Student: The sensor protein DcuS of Enterobacteriaceae offers a site where nonpolar side chains on helices and strands lie among charged and polar groups. How does a binder cover the greasy parts while satisfying their neighbours?

The target sequence is: GHMGLEPYEISTLFEQRQAMLQSIKEGVVAVDDRGEVTLINDAAQELLNYRKSQDDEKLSTLSHSWSQVVDVSEVLRDGTPRRDEEITIKDRLLLINTVPVRSNGVIIGAISTFRDKT

The starting minibinder, 90 residues long, is: SDDDLQEIIEELMAILFVLGRREDLDPDEAIERLEDLARELAKRVRKAAARGDDRLARRLQRILDIVAELLALVRAIRRRRRRRRRRRRR

Predicted structure:
């Protein structure tokens, strides 16, 4: 939950986040300040060839898999963005940017965006 | 063309991340960032429409509509917090 928001505001925020994620071609993965994945959009799942199982696939498993693709720990530690990293996954060449998310000067997470370069 | 959207996507996702965190929101900062995004998006919608790229123009307009809804949300939060601060002082 988002303490400090009214129920209508929470619902609006969720709806607008979903609309944004559906409006872009880019894969998006967000992590918190511990490096745990908190968000992955459908484009990212497609580009990474990651499928949600019908069984409950936990975000902790995804976080481990993501750490094998992108090392977010350096971005979380010092806030230096990593740009134009090329990673090959199953014959796709992905161009990945990872940037810190700051609030009040403190790094609270990171966002990776990527697309198929081929 | 799609490369031009990278920084807009990064900024909007960062704002959405902050809005999702409980006590991390600075409404004045968020409003300024959203207003900057709205101005840039409006410019890009006009450019895409002018060159006949209707698919891009519609996609950018959908994102701009999202930014407008987020602006309304954050402005309402700021009004509520300002009312609460005034009541506590009295």
């Amino acid at each position: 939950g988002h303490m400090g928001l009214e129920p209508y505001e929470i619902s609006t925020l969720f709806e607008q986040r979903q609309a944004m994620l559906q409006s872009i071609k880019e894969g998006v993965v967000a992590v918190d300040d511990r490096g745990e994945v908190t968000l992955i959009n459908d484009a990212a799942q497609e580009l990474l060839n990651y499928r949600k199982s019908q069984d409950d696939e936990k975000l902790s498993t995804l976080s481990h898999s993501w750490s094998q693709v992108v090392d977010v720990s350096e971005v979380l530690r010092d806030g230096t963005p990593r740009r134009d990293e090329e990673i090959t996954i199953k014959d796709r060449l992905l161009l990945i940017n990872t940037v810190p998310v700051r609030s009040n000067g403190v790094i609270i997470g990171a966002i990776s965006t990527f697309r198929d370069k081929t | 063309s799609d490369d031009d959207l990278q920084e807009i996507i990064e900024e909007l996702m960062a704002i959405l991340f902050v809005l999702g965190r409980r006590e991390d929101l600075d409404p004045d900062e968020a409003i300024e960032r959203l207003e900057d995004l709205a101005r840039e998006l409006a410019k890009r919608v006009r450019k895409a429409a002018a060159r006949g790229d209707d698919r891009l123009a519609r996609r950018l307009q959908r994102i701009l509509d999202i930014v407008a809804e987020l602006l309304a949300l954050v402005r309402a939060i700021r009004r509520r917090r300002r009312r609460r601060r005034r009541r506590r002082r009295r």

Tutor: We can compare each mutant of the binder with the best design so far, called the reference. All structures here are modelled, and their effects on binding are computed rather than measured.

Student: What do E69D and L73M do?

Tutor: They are expected to make little difference, so the start remains the reference. On the binder's third helix, Asp69 hydrogen-bonds to target Gln16, where glutamate only rests against it. Met73 keeps leucine's contacts with target Glu9 and Leu13 and adds Thr12, while a salt bridge elsewhere disappears.

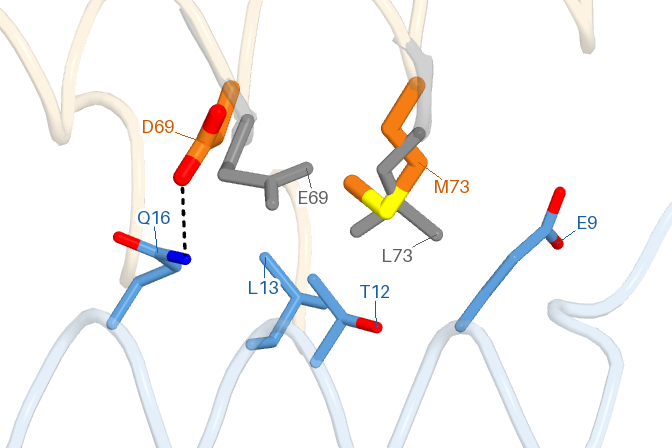
E69D and L73M beside target Glu9, Thr12, Leu13 and Gln16, with old side chains gray, new ones orange and target residues blue. Each close-up shows one of several predicted models, with close polar atoms joined by dashes; the text follows the consensus of the predictions, so the two can differ.

Student: And I63V with L73F?

Tutor: No real change is expected, and neither is kept. Binder Phe73 also reaches target Thr12, but the shorter Val63 gives up target Met20 and only grazes Ile24. Gain and loss may cancel.

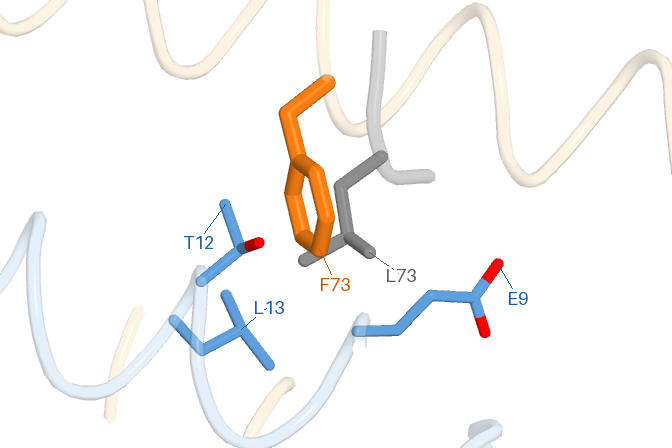
L73F beside target Glu9, Thr12 and Leu13.

Student: What about I9N, M13W, A14W and R22N?

Tutor: That mutant is expected to hurt greatly. On the binder's first helix, Ile9 lies against target Met20, Ile24 and Glu26, whereas asparagine finds no lasting partner. Binder Trp13 retains target Val28 and Ile111 but loses Leu21, and Trp14 trades target Val101 for a backbone hydrogen bond to Arg102. Polarity and bulk may both suit this nonpolar patch poorly, though no single substitution is isolated.

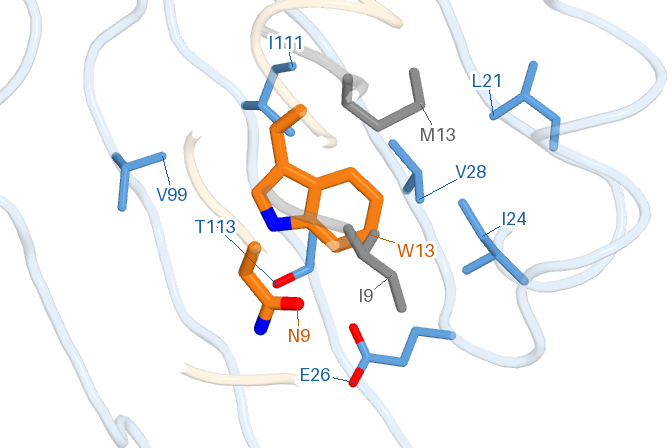
M13W and I9N among target Leu21, Ile24, Glu26, Val28 and Ile111.

Student: How do L16G and E69P fare?

Tutor: The predicted effect is neutral, so the reference stands. Binder Gly16 largely withdraws from target Arg17 and Met20, and Pro69 from target Gln16. Both residue types usually destabilize helices too, so the contacts don't explain this tolerance.

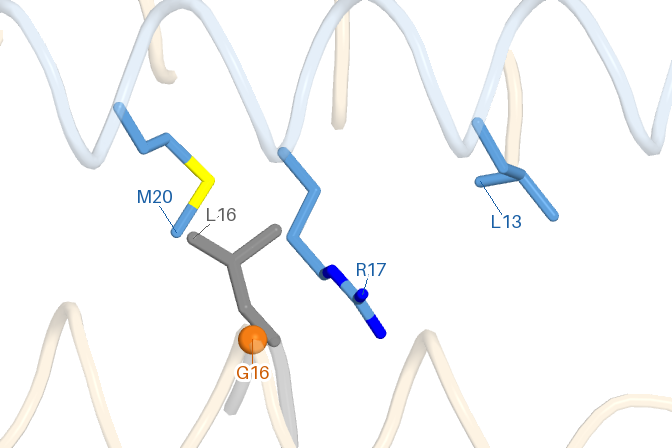
L16G near target Leu13, Arg17 and Met20.

Student: What happens with F17M and R80L?

Tutor: They are expected to help, and this mutant becomes the reference. Like phenylalanine, binder Met17 covers Ala30, Val101 and Gly109 on the target's strands, but it exchanges Val31 and Ile108 for Ile111. Binder Leu80 meets target Leu5, giving up arginine's salt bridges to Glu6 and Glu9. The binder shifts, and its Arg21 gains a hydrogen bond to target Ser103. Flexible methionine may fit the strands better, but the credit belongs to the pair.

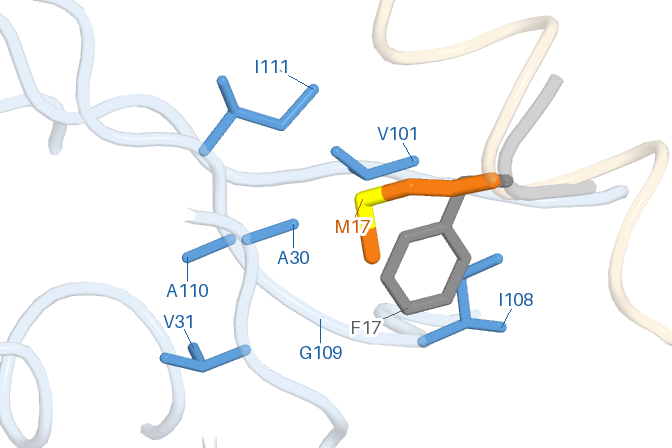
F17M among target Ala30, Val31, Val101, Ile108, Gly109 and Ile111.

Student: And E10I, L12R, R21K and E29R?

Tutor: These are expected to hurt severely. No reliable bound arrangement emerges, so only the old contacts can guide us. In the reference, binder Glu10 pairs with target Arg83, Leu12 covers target Met20, and Arg21 and Glu29 both hydrogen-bond to target Ser103. Disturbing them together probably removes too much complementarity.

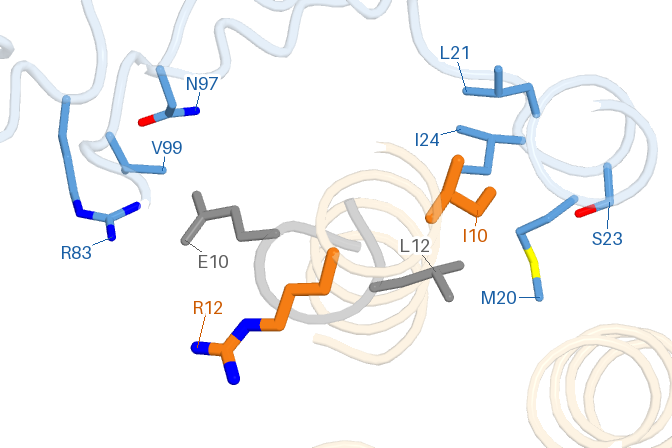
E10I and L12R laid onto the reference's pose, near target Met20, Ile24, Arg83 and Val99.

Student: What of E10P, R22Q, A76I and R84K?

Tutor: This set is expected to hurt badly. Binder Pro10 still touches target Val99 but cannot form the salt bridge to Arg83, and it may distort the first helix. Binder Lys84 loses arginine's bridge to target Glu6. Positions 22 and 76 have little contact either way.

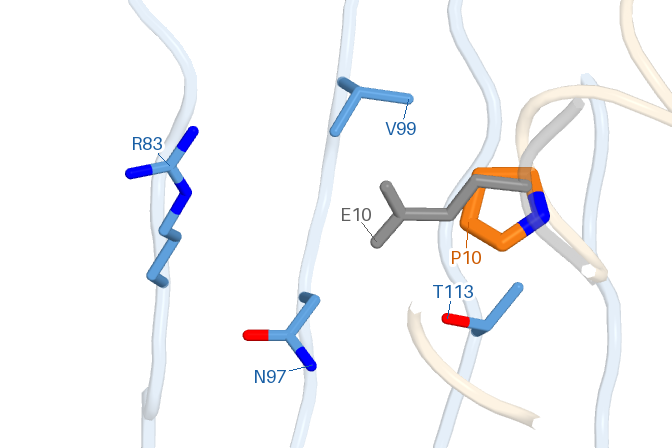
E10P beside target Arg83, Asn97, Val99 and Thr113.

Student: Suppose the substitutions are E29L, I66G, L80F and R84L.

Tutor: Predicted binding stays about level, and none is carried forward. The binder loses Glu29's hydrogen bonds to target Ser103 and Asn104, Arg84's bridge to target Glu6, and most of Ile66's contact with target Met20. New packing, including binder Phe80 against target Glu6 and Leu70 against target Met20, may compensate.

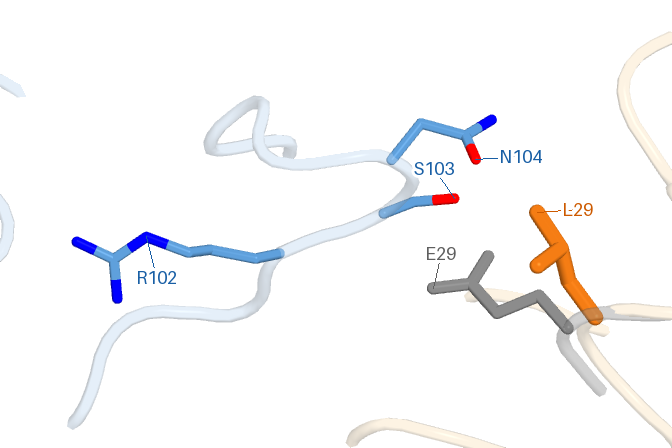
E29L near target Arg102, Ser103 and Asn104.

Student: How about V67I and L70S?

Tutor: They are expected to hurt. Binder Leu70 rests on target Gln16, whereas serine hydrogen-bonds to Arg17, and binder Ile67 has no steady partner. The binder moves, separating its Met17 from target Ala30 and its Arg21 from target Ser103. The new hydrogen bonding apparently doesn't repay those losses.

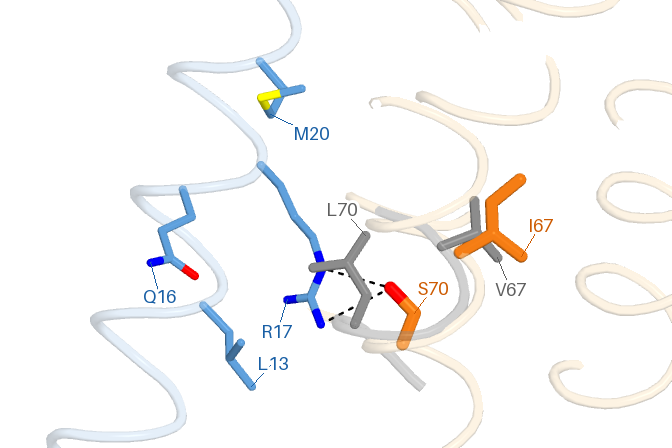
L70S and V67I near target Leu13, Gln16, Arg17 and Met20.

Student: And I66Y with L73G?

Tutor: They are expected neither to help nor to hurt, leaving the reference in place. Binder Tyr66 keeps target Met20, adds Leu13 and Arg17, and hydrogen-bonds to the Leu13 backbone. Binder Gly73, however, abandons target Thr12 and Leu13, and the pose changes. It looks like an even trade.

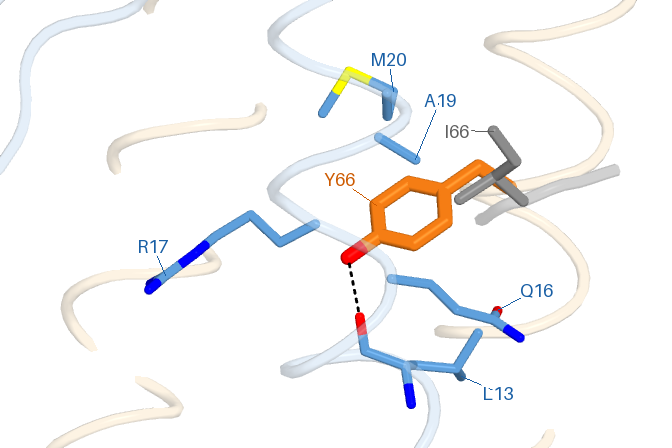
I66Y among target Leu13, Arg17 and Met20.

Student: What do L12A and R21L do?

Tutor: The pair is expected to hurt greatly, with no dependable placement of the binder. Alanine shortens the side chain that covers target Met20, and leucine cannot reproduce arginine's hydrogen bond to target Ser103. Either loss, or both, could be responsible.

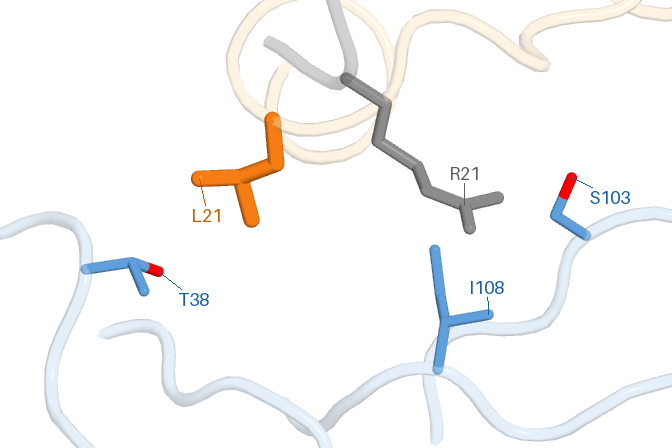
R21L near target Thr38, Ser103 and Ile108.

Student: What about R22G and R59Y?

Tutor: This mutant is expected to help and becomes the reference. Binder Arg59 forms a salt bridge with target Glu26 but also lies against positively charged Lys25. Tyrosine keeps that packing and hydrogen-bonds to the lysine's backbone, so a neutral ring may be the better neighbour. Binder Gly22 has no stable contact, though an effect on its loop can't be excluded.

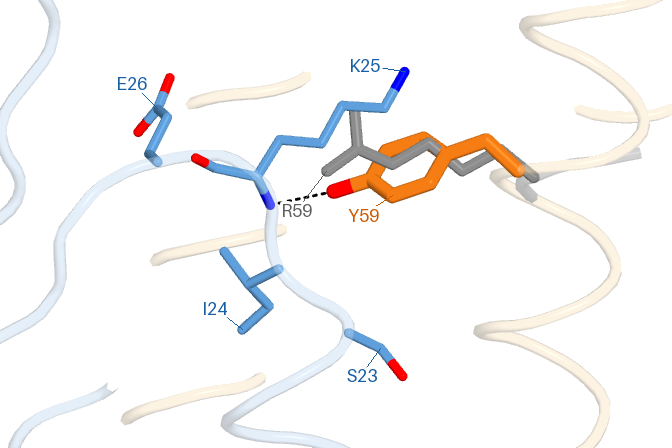
R59Y beside target Ser23, Ile24, Lys25 and Glu26.

Student: And E69S, L73T, L80R and R84E?

Tutor: Together they are expected to help, and all enter the reference. Where leucine only packs, the restored binder Arg80 bridges to target Glu6 and Glu9 and hydrogen-bonds to the backbone of His2 and Gly4. Binder Ser69 and Thr73 replace packing on target Gln16 with hydrogen bonds. These gains seem to outweigh placing binder Glu84 near the like-charged target Glu6. Arginine's return also hints that F17M drives the earlier gain.

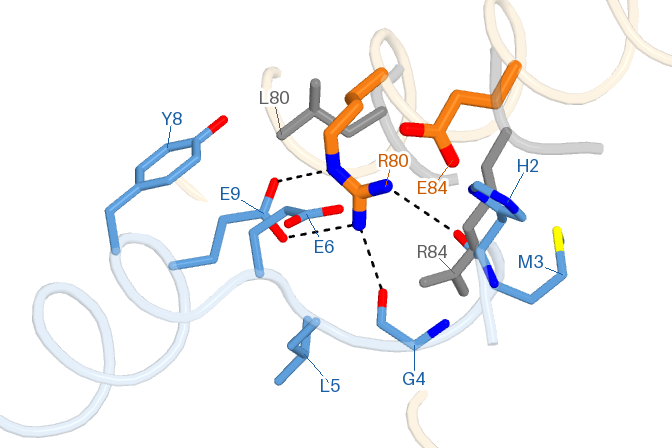
L80R and R84E near target His2, Gly4, Glu6 and Glu9.

Student: How do R81L and R88A fare?

Tutor: Little change is predicted, so neither is adopted. Binder Leu81 touches target Met3 in place of arginine's hydrogen bonds to the Met3 and Gly4 backbone, and Ala88 lets go of target His2. Those polar contacts appear dispensable here.

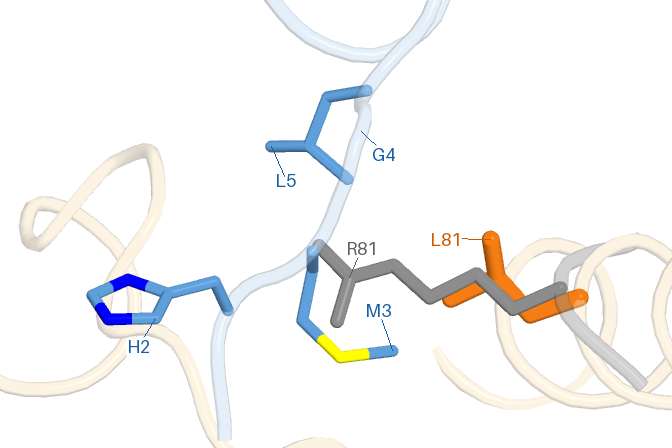
R81L beside target His2, Met3, Gly4 and Leu5.

Student: What happens with E29I and R80Y?

Tutor: They are expected to hurt a great deal. Binder Tyr80 merely brushes target Gly4 and Glu6, losing arginine's salt bridges and hydrogen bonds, while Ile29 releases target Ser103 and Asn104. Losing both polar anchors may be the cause. Yet an earlier mutant with Leu29 and Phe80 matches its own reference, so context probably matters.

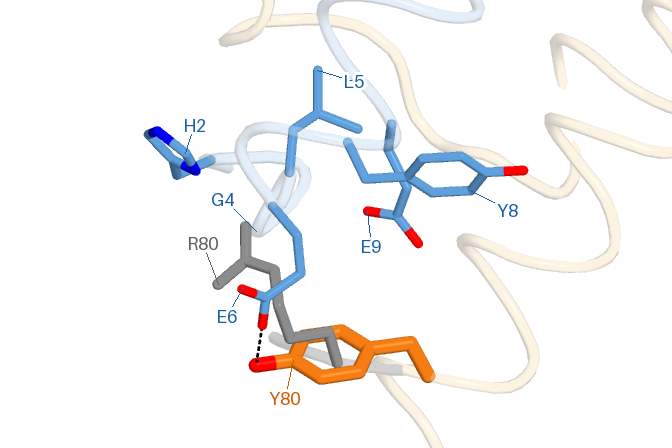
R80Y near target His2, Gly4, Glu6 and Glu9.

Student: And L19A with S69I?

Tutor: That combination is expected to hurt. Binder Ala19 no longer reaches target Arg17, and Ile69 rests on target Gln16 without the hydrogen bond. Since position 69 tolerates even proline elsewhere, lost first-helix packing is the likelier cause.

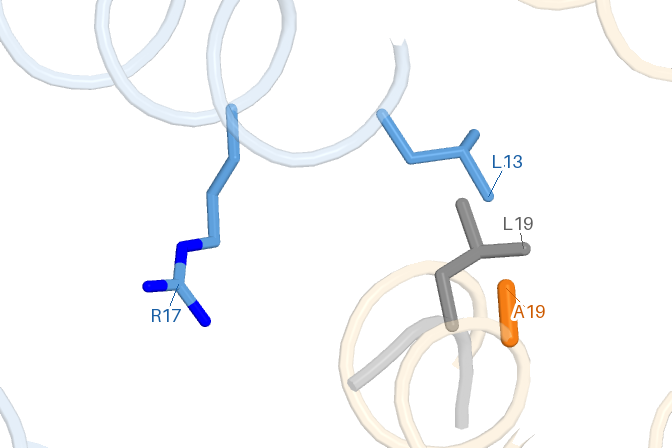
L19A near target Leu13 and Arg17.

Student: What about A14S and R81M?

Tutor: These are expected to hurt as well. Binder Ser14 still touches target Val101, and Met81 swaps backbone hydrogen bonds for contact with target Met3, much as the tolerated leucine does. Binder Leu16 and Met17 also lose contacts, so perhaps a hydroxyl at position 14 unsettles the nonpolar patch.

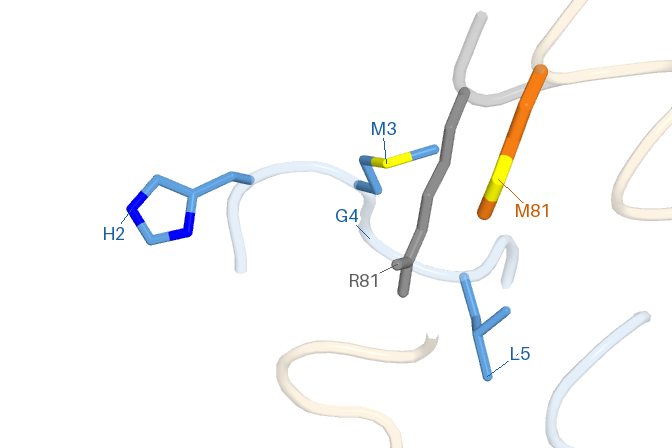
R81M beside target His2, Met3, Gly4 and Leu5.

Student: Which design comes out best overall?

Tutor: The one carrying F17M, R22G, R59Y, E69S, L73T and R84E, which is predicted to bind far better than the start.

Its sequence is: SDDDLQEIIEELMAILMVLGRGEDLDPDEAIERLEDLARELAKRVRKAAARGDDRLARYLQRILDIVASLLATVRAIRRRRRRERRRRRR

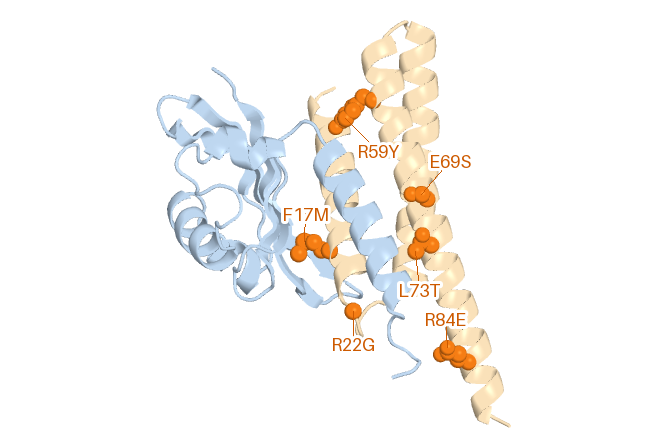
The final complex, with the target pale blue, the binder pale orange and side chains that differ from the start as orange spheres.

Student: So what does this target want from a binder?

Tutor: The predictions favor a nonpolar first-helix face. Binder Ile9, Leu12, Met13, Leu16 and Leu19 cover the target from Arg17 to Ile24, while Met13, small Ala14 and flexible Met17 meet the strands around target Val28, Val101 and Ile111. On the third helix, Ile63 and Ile66 cover target Met20, and Leu70 meets target Gln16.

Around that core, they favor matched polar partners: binder Glu10 for target Arg83, Arg21 and Glu29 for target Ser103, Tyr59 for target Lys25, small polar residues at 69 and 73 for target Gln16, and Arg80 for target Glu6 and Glu9.

They disfavor mutants that crowd the core with tryptophans, put polar groups into it, shorten Leu12 or Leu19, or strip the charged anchors at 10 and 21. Because the substitutions come in groups, each single-position preference remains an inference.